Client: The target is large ribosomal subunit protein bL25 from Planctomycetota: MAAKEILLKAETRNEVGTKCAAKLRSQKKIPAIVYGHKQQPTAIAIDQHAFAEGLHHGHRLFDVDIDGKTEKLLIKSVQHDYLGSTIIHADFLRVDLSEKVKVEVPVNYKGVPAGKQEGGILESHLDKLEVECAVVEIPATIDVSVKAMKVGESIFAKDVVLPAGVKLLTNPETLLIACFVPTAAPAEEAAETGEEPTSPEVITERKPKEGEEESEDKK

The starting minibinder is: SEEAYRNFMMIMMEAMMLYMDELRKGGGRLSERQRRRMFRDYMERMMDTMRDFREFMEAEANQ

Modelled complex:
């Protein structure tokens, strides 16, 4: 919890783009945007190390000093590079601790379904739920146990047990995950047309097999 | 205002440019799941930013 006392330093920026973003990252800063509270969106640059440290400790709420003015900002999203290792951009939402916000919270499906014994497999249709709750009550994940699922059973958004103070906004009838036995239905529209050797003119066909069996091609 | 609109457009453009740049860098090394996740995250950012700007413009108009 010591990290909760660390204030992020930020500065407004008036230049945007991939070239500008790369320059900021070389300076150990991350480009970010701030929006919410019916104020225009603001582009900022934040300190990379302090932000990454706060994220590592699981913080979603930060006190951010933007050009000398401190605001409470909630992490709305974080973008990583294509390798998944470096933070390249972040989105913040302006919040008060007393207000409720609408956020998407990841769903964590736990367990092995009972229907697995009968050849059932799980198919997840949604991995996030939109909820409304107070800023301080936002759960990190919503755990959904699939252990009791048998073949032919489904879990809908309404069936999820949410922590106290969290209100479901996703349509309650939305399917989250289902357990079913794959049928042996042929998916042949592609198979029968996708015979591979339409390589009538593959470049190898033009490949000049100098016909040598110049067999000692190695020798 | 015009300045607010230009700022909004610059922010939207940056989001798009960063997304496209990462797609290009990843190229064929990206799995289908990774591509889908990147697109979903990008779309969410665009939609959130657009919604926020609309609320700002509405609040400004009610002044």
């Amino acid at each position: 919890m010591a990290a909760k006392e660390i204030l992020l330093k930020a500065e407004t920026r008036n230049e945007v783009g991939t070239k500008c973003a790369a320059k900021l990252r070389s300076q150990k800063k991350i480009p970010a945007i701030v929006y919410g509270h019916k104020q225009q969106p603001t582009a900022i640059a934040i300190d990379q190390h302090a932000f990454a440290e706060g994220l590592h400790h699981g913080h979603r709420l930060f006190d951010v000093d933007i050009d000398g003015k401190t605001e409470k900002l909630l992490i709305k999203s974080v973008q990583h590079d294509y390798l998944g290792s470096t933070i390249i951009h972040a989105d913040f939402l302006r919040v008060d601790l007393s207000e409720k916000v609408k956020v998407e919270v990841p769903v964590n499906y736990k367990g092995v379904p009972a229907g697995k014994q009968e050849g059932g497999i799980l198919e997840s249709h949604l991995d996030k739920l939109e909820v409304e709750c107070a800023v301080v009550e936002i759960p990190a994940t919503i755990d959904v146990s699939v252990k009791a699922m048998k073949v032919g059973e489904s879990i809908f958004a309404k069936d999820v047990v949410l922590p106290a103070g969290v209100k479901l906004l996703t349509n309650p009838e939305t399917l989250l995950i289902a357990c079913f036995v794959p049928t042996a239905a042929p998916a042949e529209e592609a198979a029968e047309t996708g015979e591979e050797p339409t390589s009538p003119e593959v470049i190898t066909e033009r490949k000049p097999k100098e016909g040598e069996e110049e067999s000692e091609d190695k020798k | 205002s015009e300045e607010a609109y230009r700022n909004f457009m610059m922010i939207m453009m940056e989001a798009m440019m960063l997304y496209m740049d990462e797609l290009r860098k990843g190229g064929g090394r990206l799995s289908e799941r990774q591509r889908r996740r990147m697109f979903r995250d990008y779309m969410e950012r665009m939609m959130d930013t657009m919604r926020d700007f609309r609320e700002f413009m509405e609040a400004e108009a009610n002044q």

Consultant: All structures here, and the outcomes judged from their interfaces, are computed rather than measured.

Client: Evaluate the first trial's binder edits: leucine 18 to tyrosine, aspartate 48 to tyrosine and aspartate 52 to leucine.

Consultant: Leu18 rests against the target's His89, Asp48 grazes its Tyr35 and Lys76, and Asp52 meets its Tyr35 and hydrogen-bonds to its Gly36 backbone. Predicted affinity decreases, so the start remains the working design. Tyr18 adds target Ala21 and Pro31, but Leu52 loses the backbone bond, which may outweigh that gain.

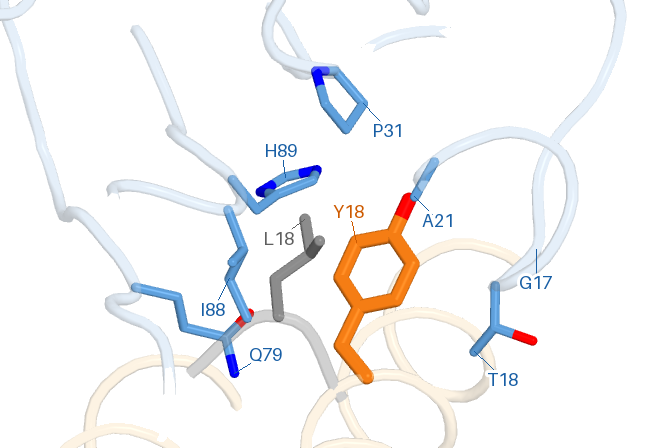
Leucine 18 to tyrosine near target Ala21, Pro31 and His89, with the old side chain gray, the new orange and target residues blue. Only one of the repeated predictions is pictured each time, with dashes for its possible hydrogen bonds; a bond that most other predictions lack is treated as absent in the text.

Client: Tell me what methionine 10 to isoleucine, arginine 45 to asparagine and aspartate 52 to leucine do to affinity.

Consultant: Met10 touches target Asn14 and Val16, while Arg45 hydrogen-bonds to target Gln79 and His89 and forms a salt bridge with Asp91. The edits lower predicted affinity. No reliable pose emerges, though losing arginine's reach and charge is a plausible cause.

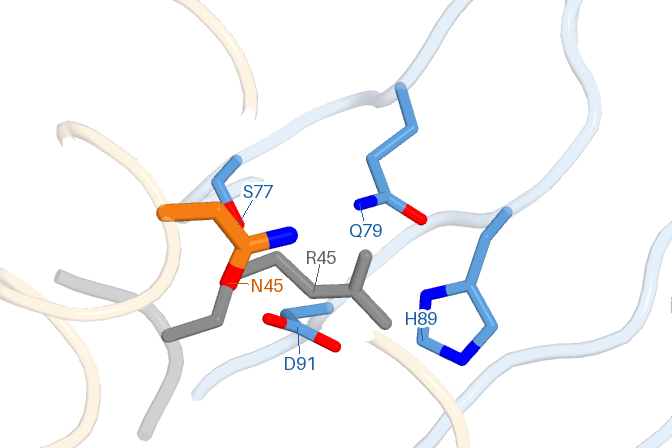
Arginine 45 to asparagine near target Gln79, His89 and Asp91.

Client: Is a variant with methionine 10 to isoleucine, isoleucine 11 to serine and aspartate 48 to glutamate better, worse or the same?

Consultant: Ile11 sits against the target's Ile33 and Pro41. Predicted binding is far worse, with no dependable pose. Small, polar serine probably suits that hydrophobic patch poorly, but its effect isn't isolated.

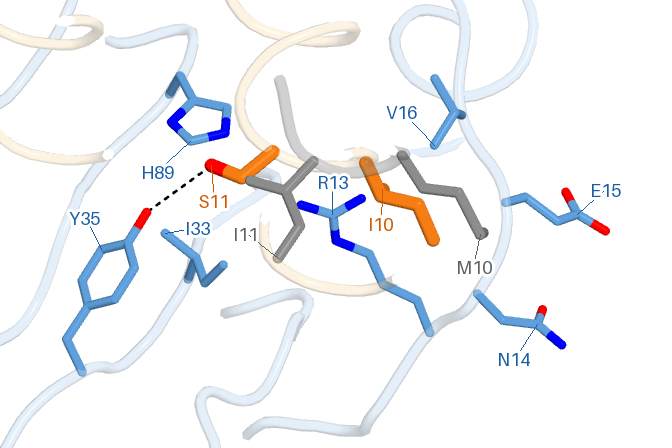
Isoleucine 11 to serine and methionine 10 to isoleucine near target Asn14, Val16 and Ile33.

Client: I'm tempted to drop methionine 10 to phenylalanine, glutamate 22 to glutamine and arginine 29 to valine. Would I miss a better binder?

Consultant: Glu22 contacts target Asp81, Ile88 and the Tyr82 backbone; Arg29, in the binder's loop, brushes that tyrosine. Yes, keep them: predicted binding improves, making this the working design. Gln22 retains those contacts, probably without the repulsion from Asp81. Phe10 reaches target Arg13, Glu15 and Ala43, so credit may be shared, while Val29 makes no lasting contact.

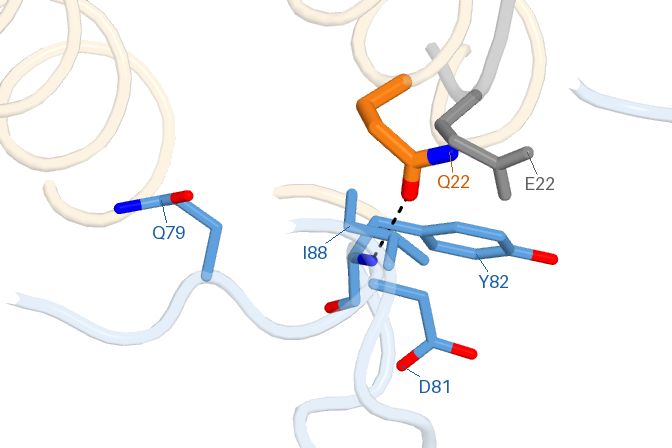
Glutamate 22 to glutamine near target Asp81, Tyr82 and Ile88.

Client: Evaluate glutamate 3 to threonine, glutamine 22 to tryptophan and aspartate 52 to methionine.

Consultant: Glu3 skims target Gln40, while Gln22 and Asp52 bond to the target's backbone. Predicted affinity falls sharply. Trp22 and Met52 still touch the target but lose those hydrogen bonds, which bulk apparently cannot replace.

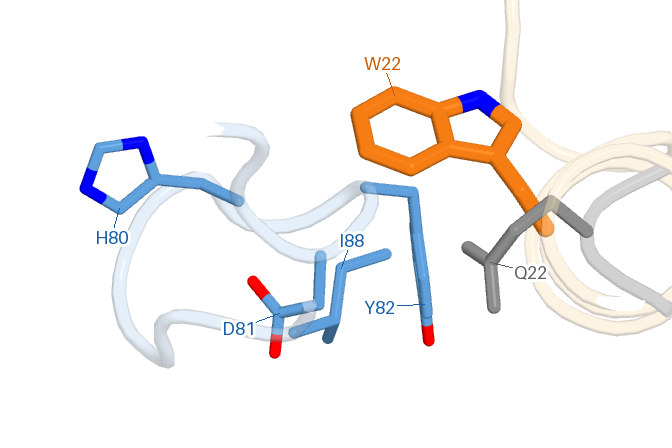
Glutamine 22 to tryptophan near target His80, Asp81 and Tyr82.

Client: What does phenylalanine 56 to threonine do to affinity?

Consultant: Phe56, on the binder's second helix, lies across the target's Lys38, Gln39 and Gln40 loop. The edit lowers predicted affinity. Thr56 hardly reaches the loop and the binder shifts, suggesting that the ring helps seat it.

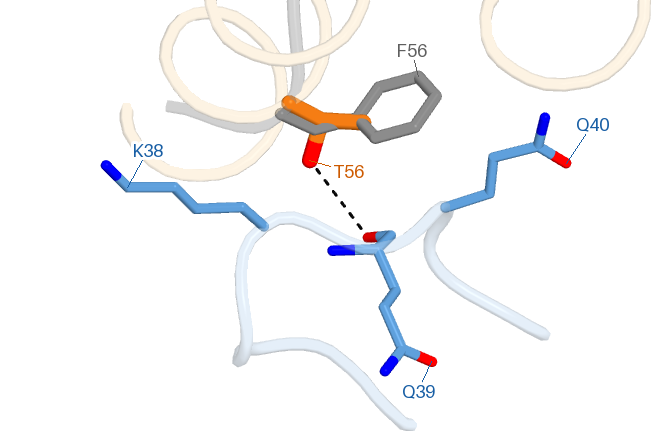
Phenylalanine 56 to threonine near target Lys38, Gln39 and Gln40.

Client: Is aspartate 48 to asparagine better, worse or the same as the working design?

Consultant: Asp48 only grazes target Tyr35 and Lys76. Predicted binding is better, and the edit carries forward. Asn48 settles against both, and the binder's Ile11 and Arg45 gain contacts. A neutral amide may tolerate partial burial better than a carboxylate, even beside a lysine.

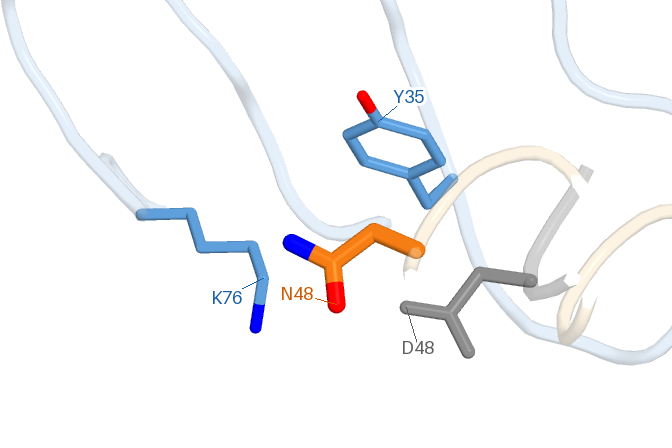
Aspartate 48 to asparagine near target Tyr35 and Lys76.

Client: Would I miss a better binder by dropping arginine 45 to asparagine, threonine 49 to valine and phenylalanine 56 to serine?

Consultant: Arg45 pairs with the target's Asp91, Thr49 hydrogen-bonds to its Tyr35, and Phe56 covers its Lys38 loop. No, drop them; predicted binding declines steeply. The pose moves, Asn45 touches only target Ser77, Val49 loses the hydrogen bond, and Ser56 scarcely meets the loop. Several anchors seem to go at once.

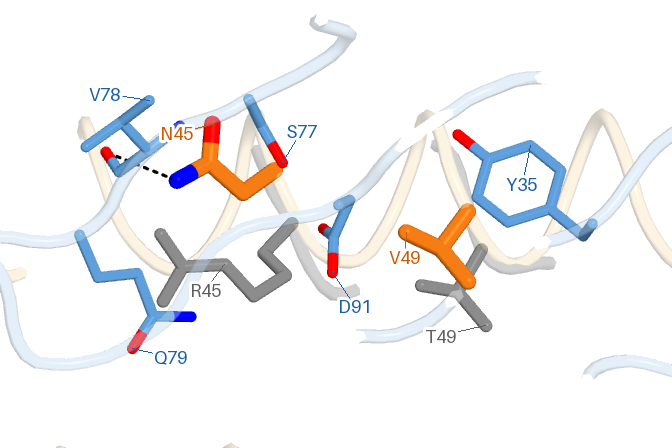
Arginine 45 to asparagine and threonine 49 to valine near target Tyr35, Ser77 and Asp91, with the old binder overlaid on the new pose.

Client: Evaluate phenylalanine 10 to methionine, aspartate 41 to asparagine and aspartate 52 to serine.

Consultant: Phe10 spans target Arg13 through Val16 and Ala43, Asp41 brushes target Gln79, and Asp52 bonds to target Gly36. Predicted affinity increases, giving a new working design. Met10 covers less and Asn41 stays peripheral, while Ser52 bonds to the target's Gln39 backbone. A compact hydrogen-bonding group may suit that loop, though no edit is isolated.

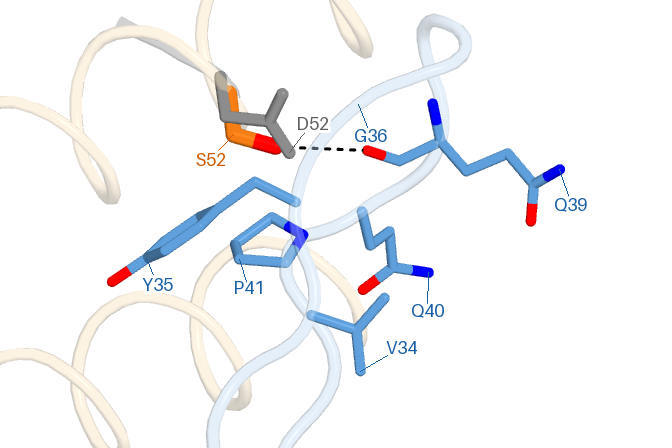
Aspartate 52 to serine near target Tyr35, Gly36, Gln39 and Pro41.

Client: Tell me what methionine 17 to arginine, asparagine 48 to leucine and glutamate 55 to methionine do.

Consultant: Met17 touches the target's Gly17, Asn48 its Tyr35 and Lys76, and Glu55 just reaches its Lys38. Predicted affinity is about unchanged, so the working design stays. Arg17 bonds to target Thr18, Met55 leans on Lys38, and Leu48 keeps asparagine's partners, hinting that position 48 needn't be an amide.

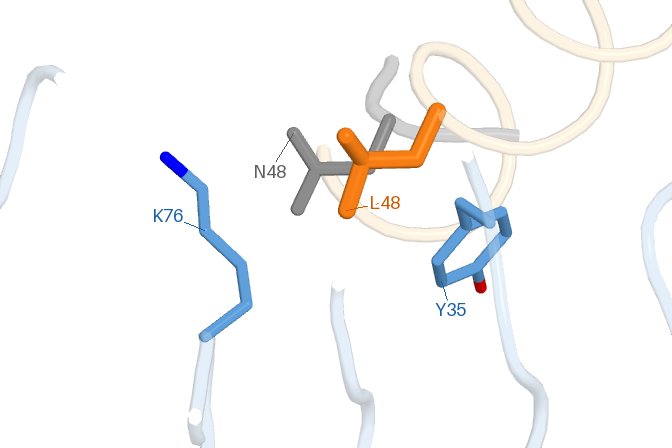
Asparagine 48 to leucine near target Tyr35 and Lys76.

Client: How do methionine 10 to arginine, glutamate 14 to tyrosine and phenylalanine 56 to tyrosine compare with the working design?

Consultant: Met10 meets the target's Asn14 and Val16, Glu14 forms a salt bridge with its Arg13, and Phe56 covers its Lys38 loop. Predicted binding is about the same, and nothing carries forward. Arg10 loses Val16, while Tyr56 keeps the loop. Tyr14 reaches target Pro31 and Ile33 and bonds to His89, perhaps offsetting the lost bridge.

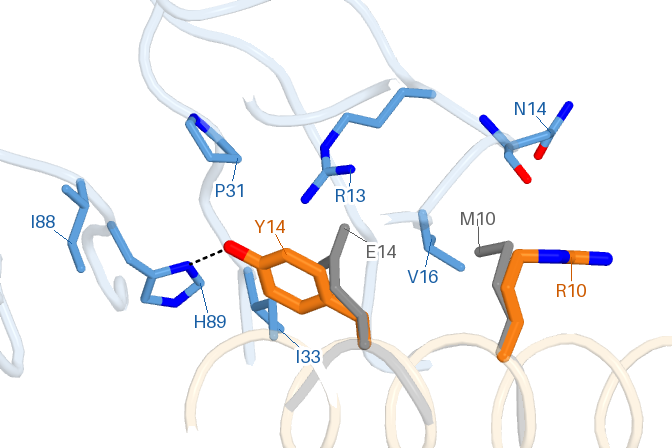
Glutamate 14 to tyrosine and methionine 10 to arginine near target Arg13, Asn14 and His89, with the old binder overlaid on the new pose.

Client: I'm tempted to skip alanine 4 to glutamate, glutamine 22 to glutamate and phenylalanine 56 to tyrosine. Would I miss anything?

Consultant: Ala4 skims the target's Gln40, Gln22 adjoins its Asp81, and Phe56 lies on its loop. No, skip them; predicted binding declines. Glu4 gains contact with Gln40, and the other positions keep their partners. Restoring a negative charge beside Asp81 is a likely cost.

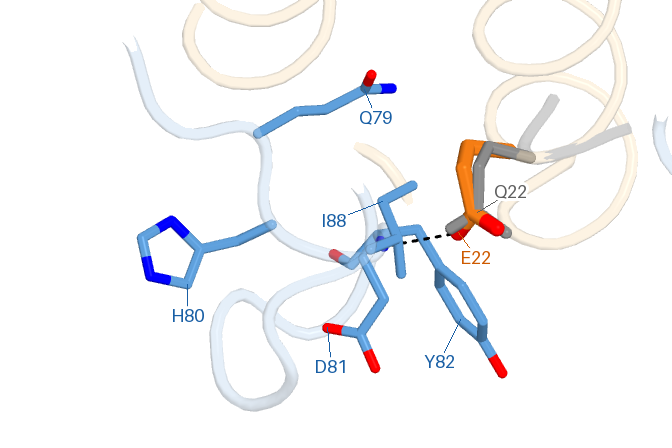
Glutamine 22 to glutamate near target Asp81, Tyr82 and Ile88.

Client: Evaluate methionine 17 to glutamine.

Consultant: Met17 rests on target Gly17. There is no discernible effect on predicted affinity, so methionine stays. Gln17 bonds to the target's Thr18 backbone instead, apparently an even trade.

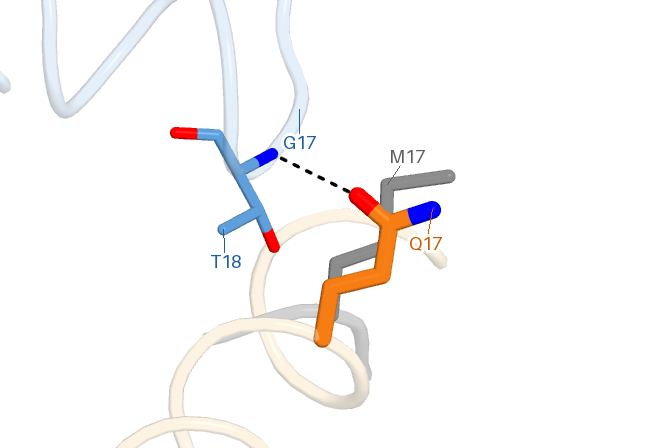
Methionine 17 to glutamine near target Gly17 and Thr18.

Client: What does leucine 18 to glutamine do to affinity?

Consultant: Leu18 nestles against target Ile88 and His89. The edit lowers predicted affinity. Gln18 keeps only Ile88, and the binder's Arg45 loses its bonds to target Gln79 and Asp91. Leucine may therefore support the neighboring polar network.

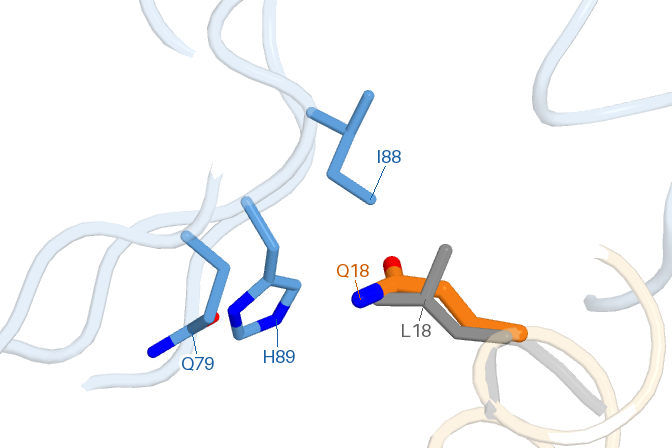
Leucine 18 to glutamine near target Gln79, Ile88 and His89, with the old binder overlaid on the new pose.

Client: Is the variant with glutamine 22 to phenylalanine, glycine 26 to isoleucine and arginine 45 to histidine better, worse or the same?

Consultant: Gln22 bonds to the target's Tyr82 backbone, Gly26 brushes that residue, and Arg45 engages target Ile33, Gln79, His89 and Asp91. Predicted binding is far worse. The pose is too uncertain to read contacts, but shorter, mostly neutral histidine is unlikely to replace arginine.

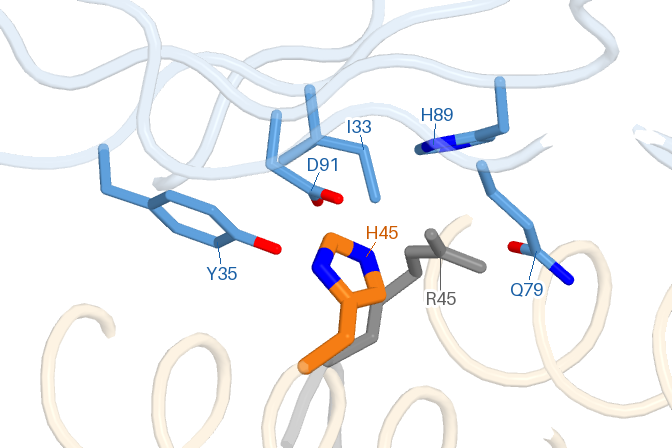
Arginine 45 to histidine near target Gln79, His89 and Asp91, with the variant overlaid on the earlier design's pose.

Client: Would dropping phenylalanine 56 to leucine mean missing a better binder?

Consultant: Phe56 spans target Lys38 through Gln40. No, drop it; predicted binding declines greatly. Leu56 loses Lys38, and the binder's Ile11, Arg45 and Thr49 also shed contacts. Hydrophobicity alone seems insufficient here.

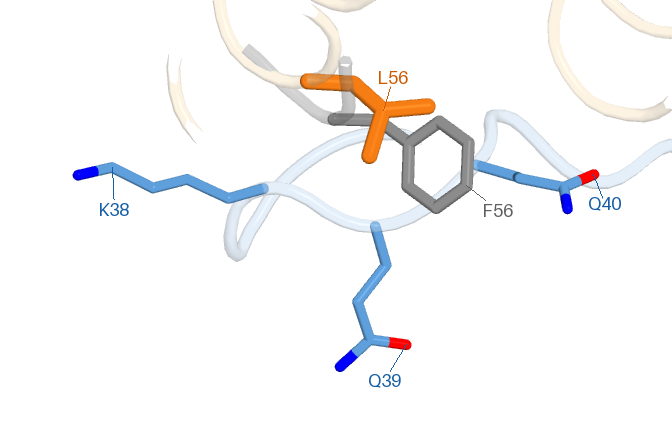
Phenylalanine 56 to leucine near target Lys38, Gln39 and Gln40.

Client: Evaluate phenylalanine 56 to glutamine.

Consultant: Phe56 covers that same target loop. Predicted affinity decreases sharply. Gln56 holds only target Gln40, and the binder's Asn7 loses its bond to that residue, again suggesting that the loop needs a broad ring.

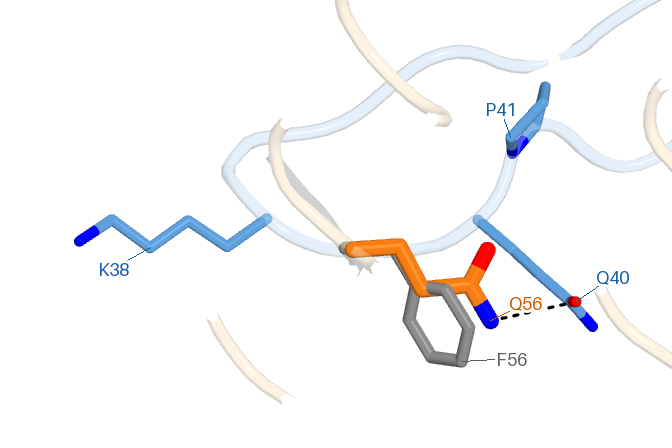
Phenylalanine 56 to glutamine near target Lys38, Gln40 and Pro41, with the old binder overlaid on the new pose.

Client: Which design comes out best?

Consultant: The working design, predicted to bind far better than the start, with a confidently modelled interface. It carries Gln22, Val29, Asn41, Asn48 and Ser52, with position 10 back to methionine: SEEAYRNFMMIMMEAMMLYMDQLRKGGGVLSERQRRRMFRNYMERMMNTMRSFREFMEAEANQ

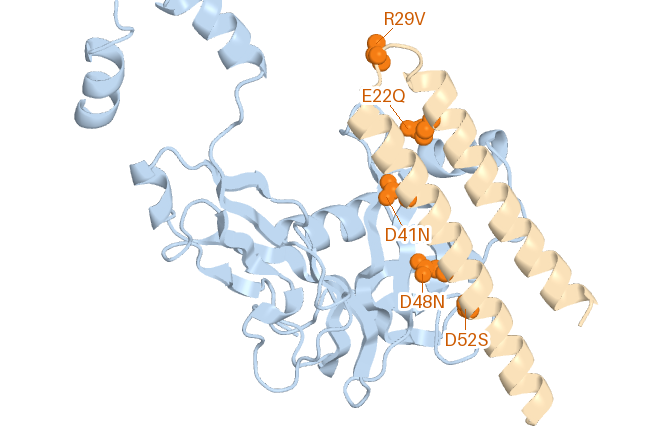
The final complex, with the target pale blue, the binder pale orange and side chains that differ from the start as orange spheres.

Client: What does this target want from a binder?

Consultant: On the binder's first helix, the predictions favor hydrophobic Ile11 against target Ile33 and Pro41, Leu18 against target Ile88 and His89, and neutral Gln22 bonding to the target's Tyr82 backbone. Positions 10, 14 and 17 appear more tolerant.

On the second helix, they favor long, positive Arg45 for target Gln79, His89 and Asp91, an uncharged residue at 48, a small hydrogen-bonding one at 52, and an aromatic ring at 56 across the target's Lys38 loop.

Single edits argue against glutamine at 18, aspartate at 48 and losing the ring at 56. Combined edits argue, less certainly, against a small polar residue at 11, a shorter one at 45, an acid at 22, and trading the backbone hydrogen bonds at 22 and 52 for hydrophobic bulk.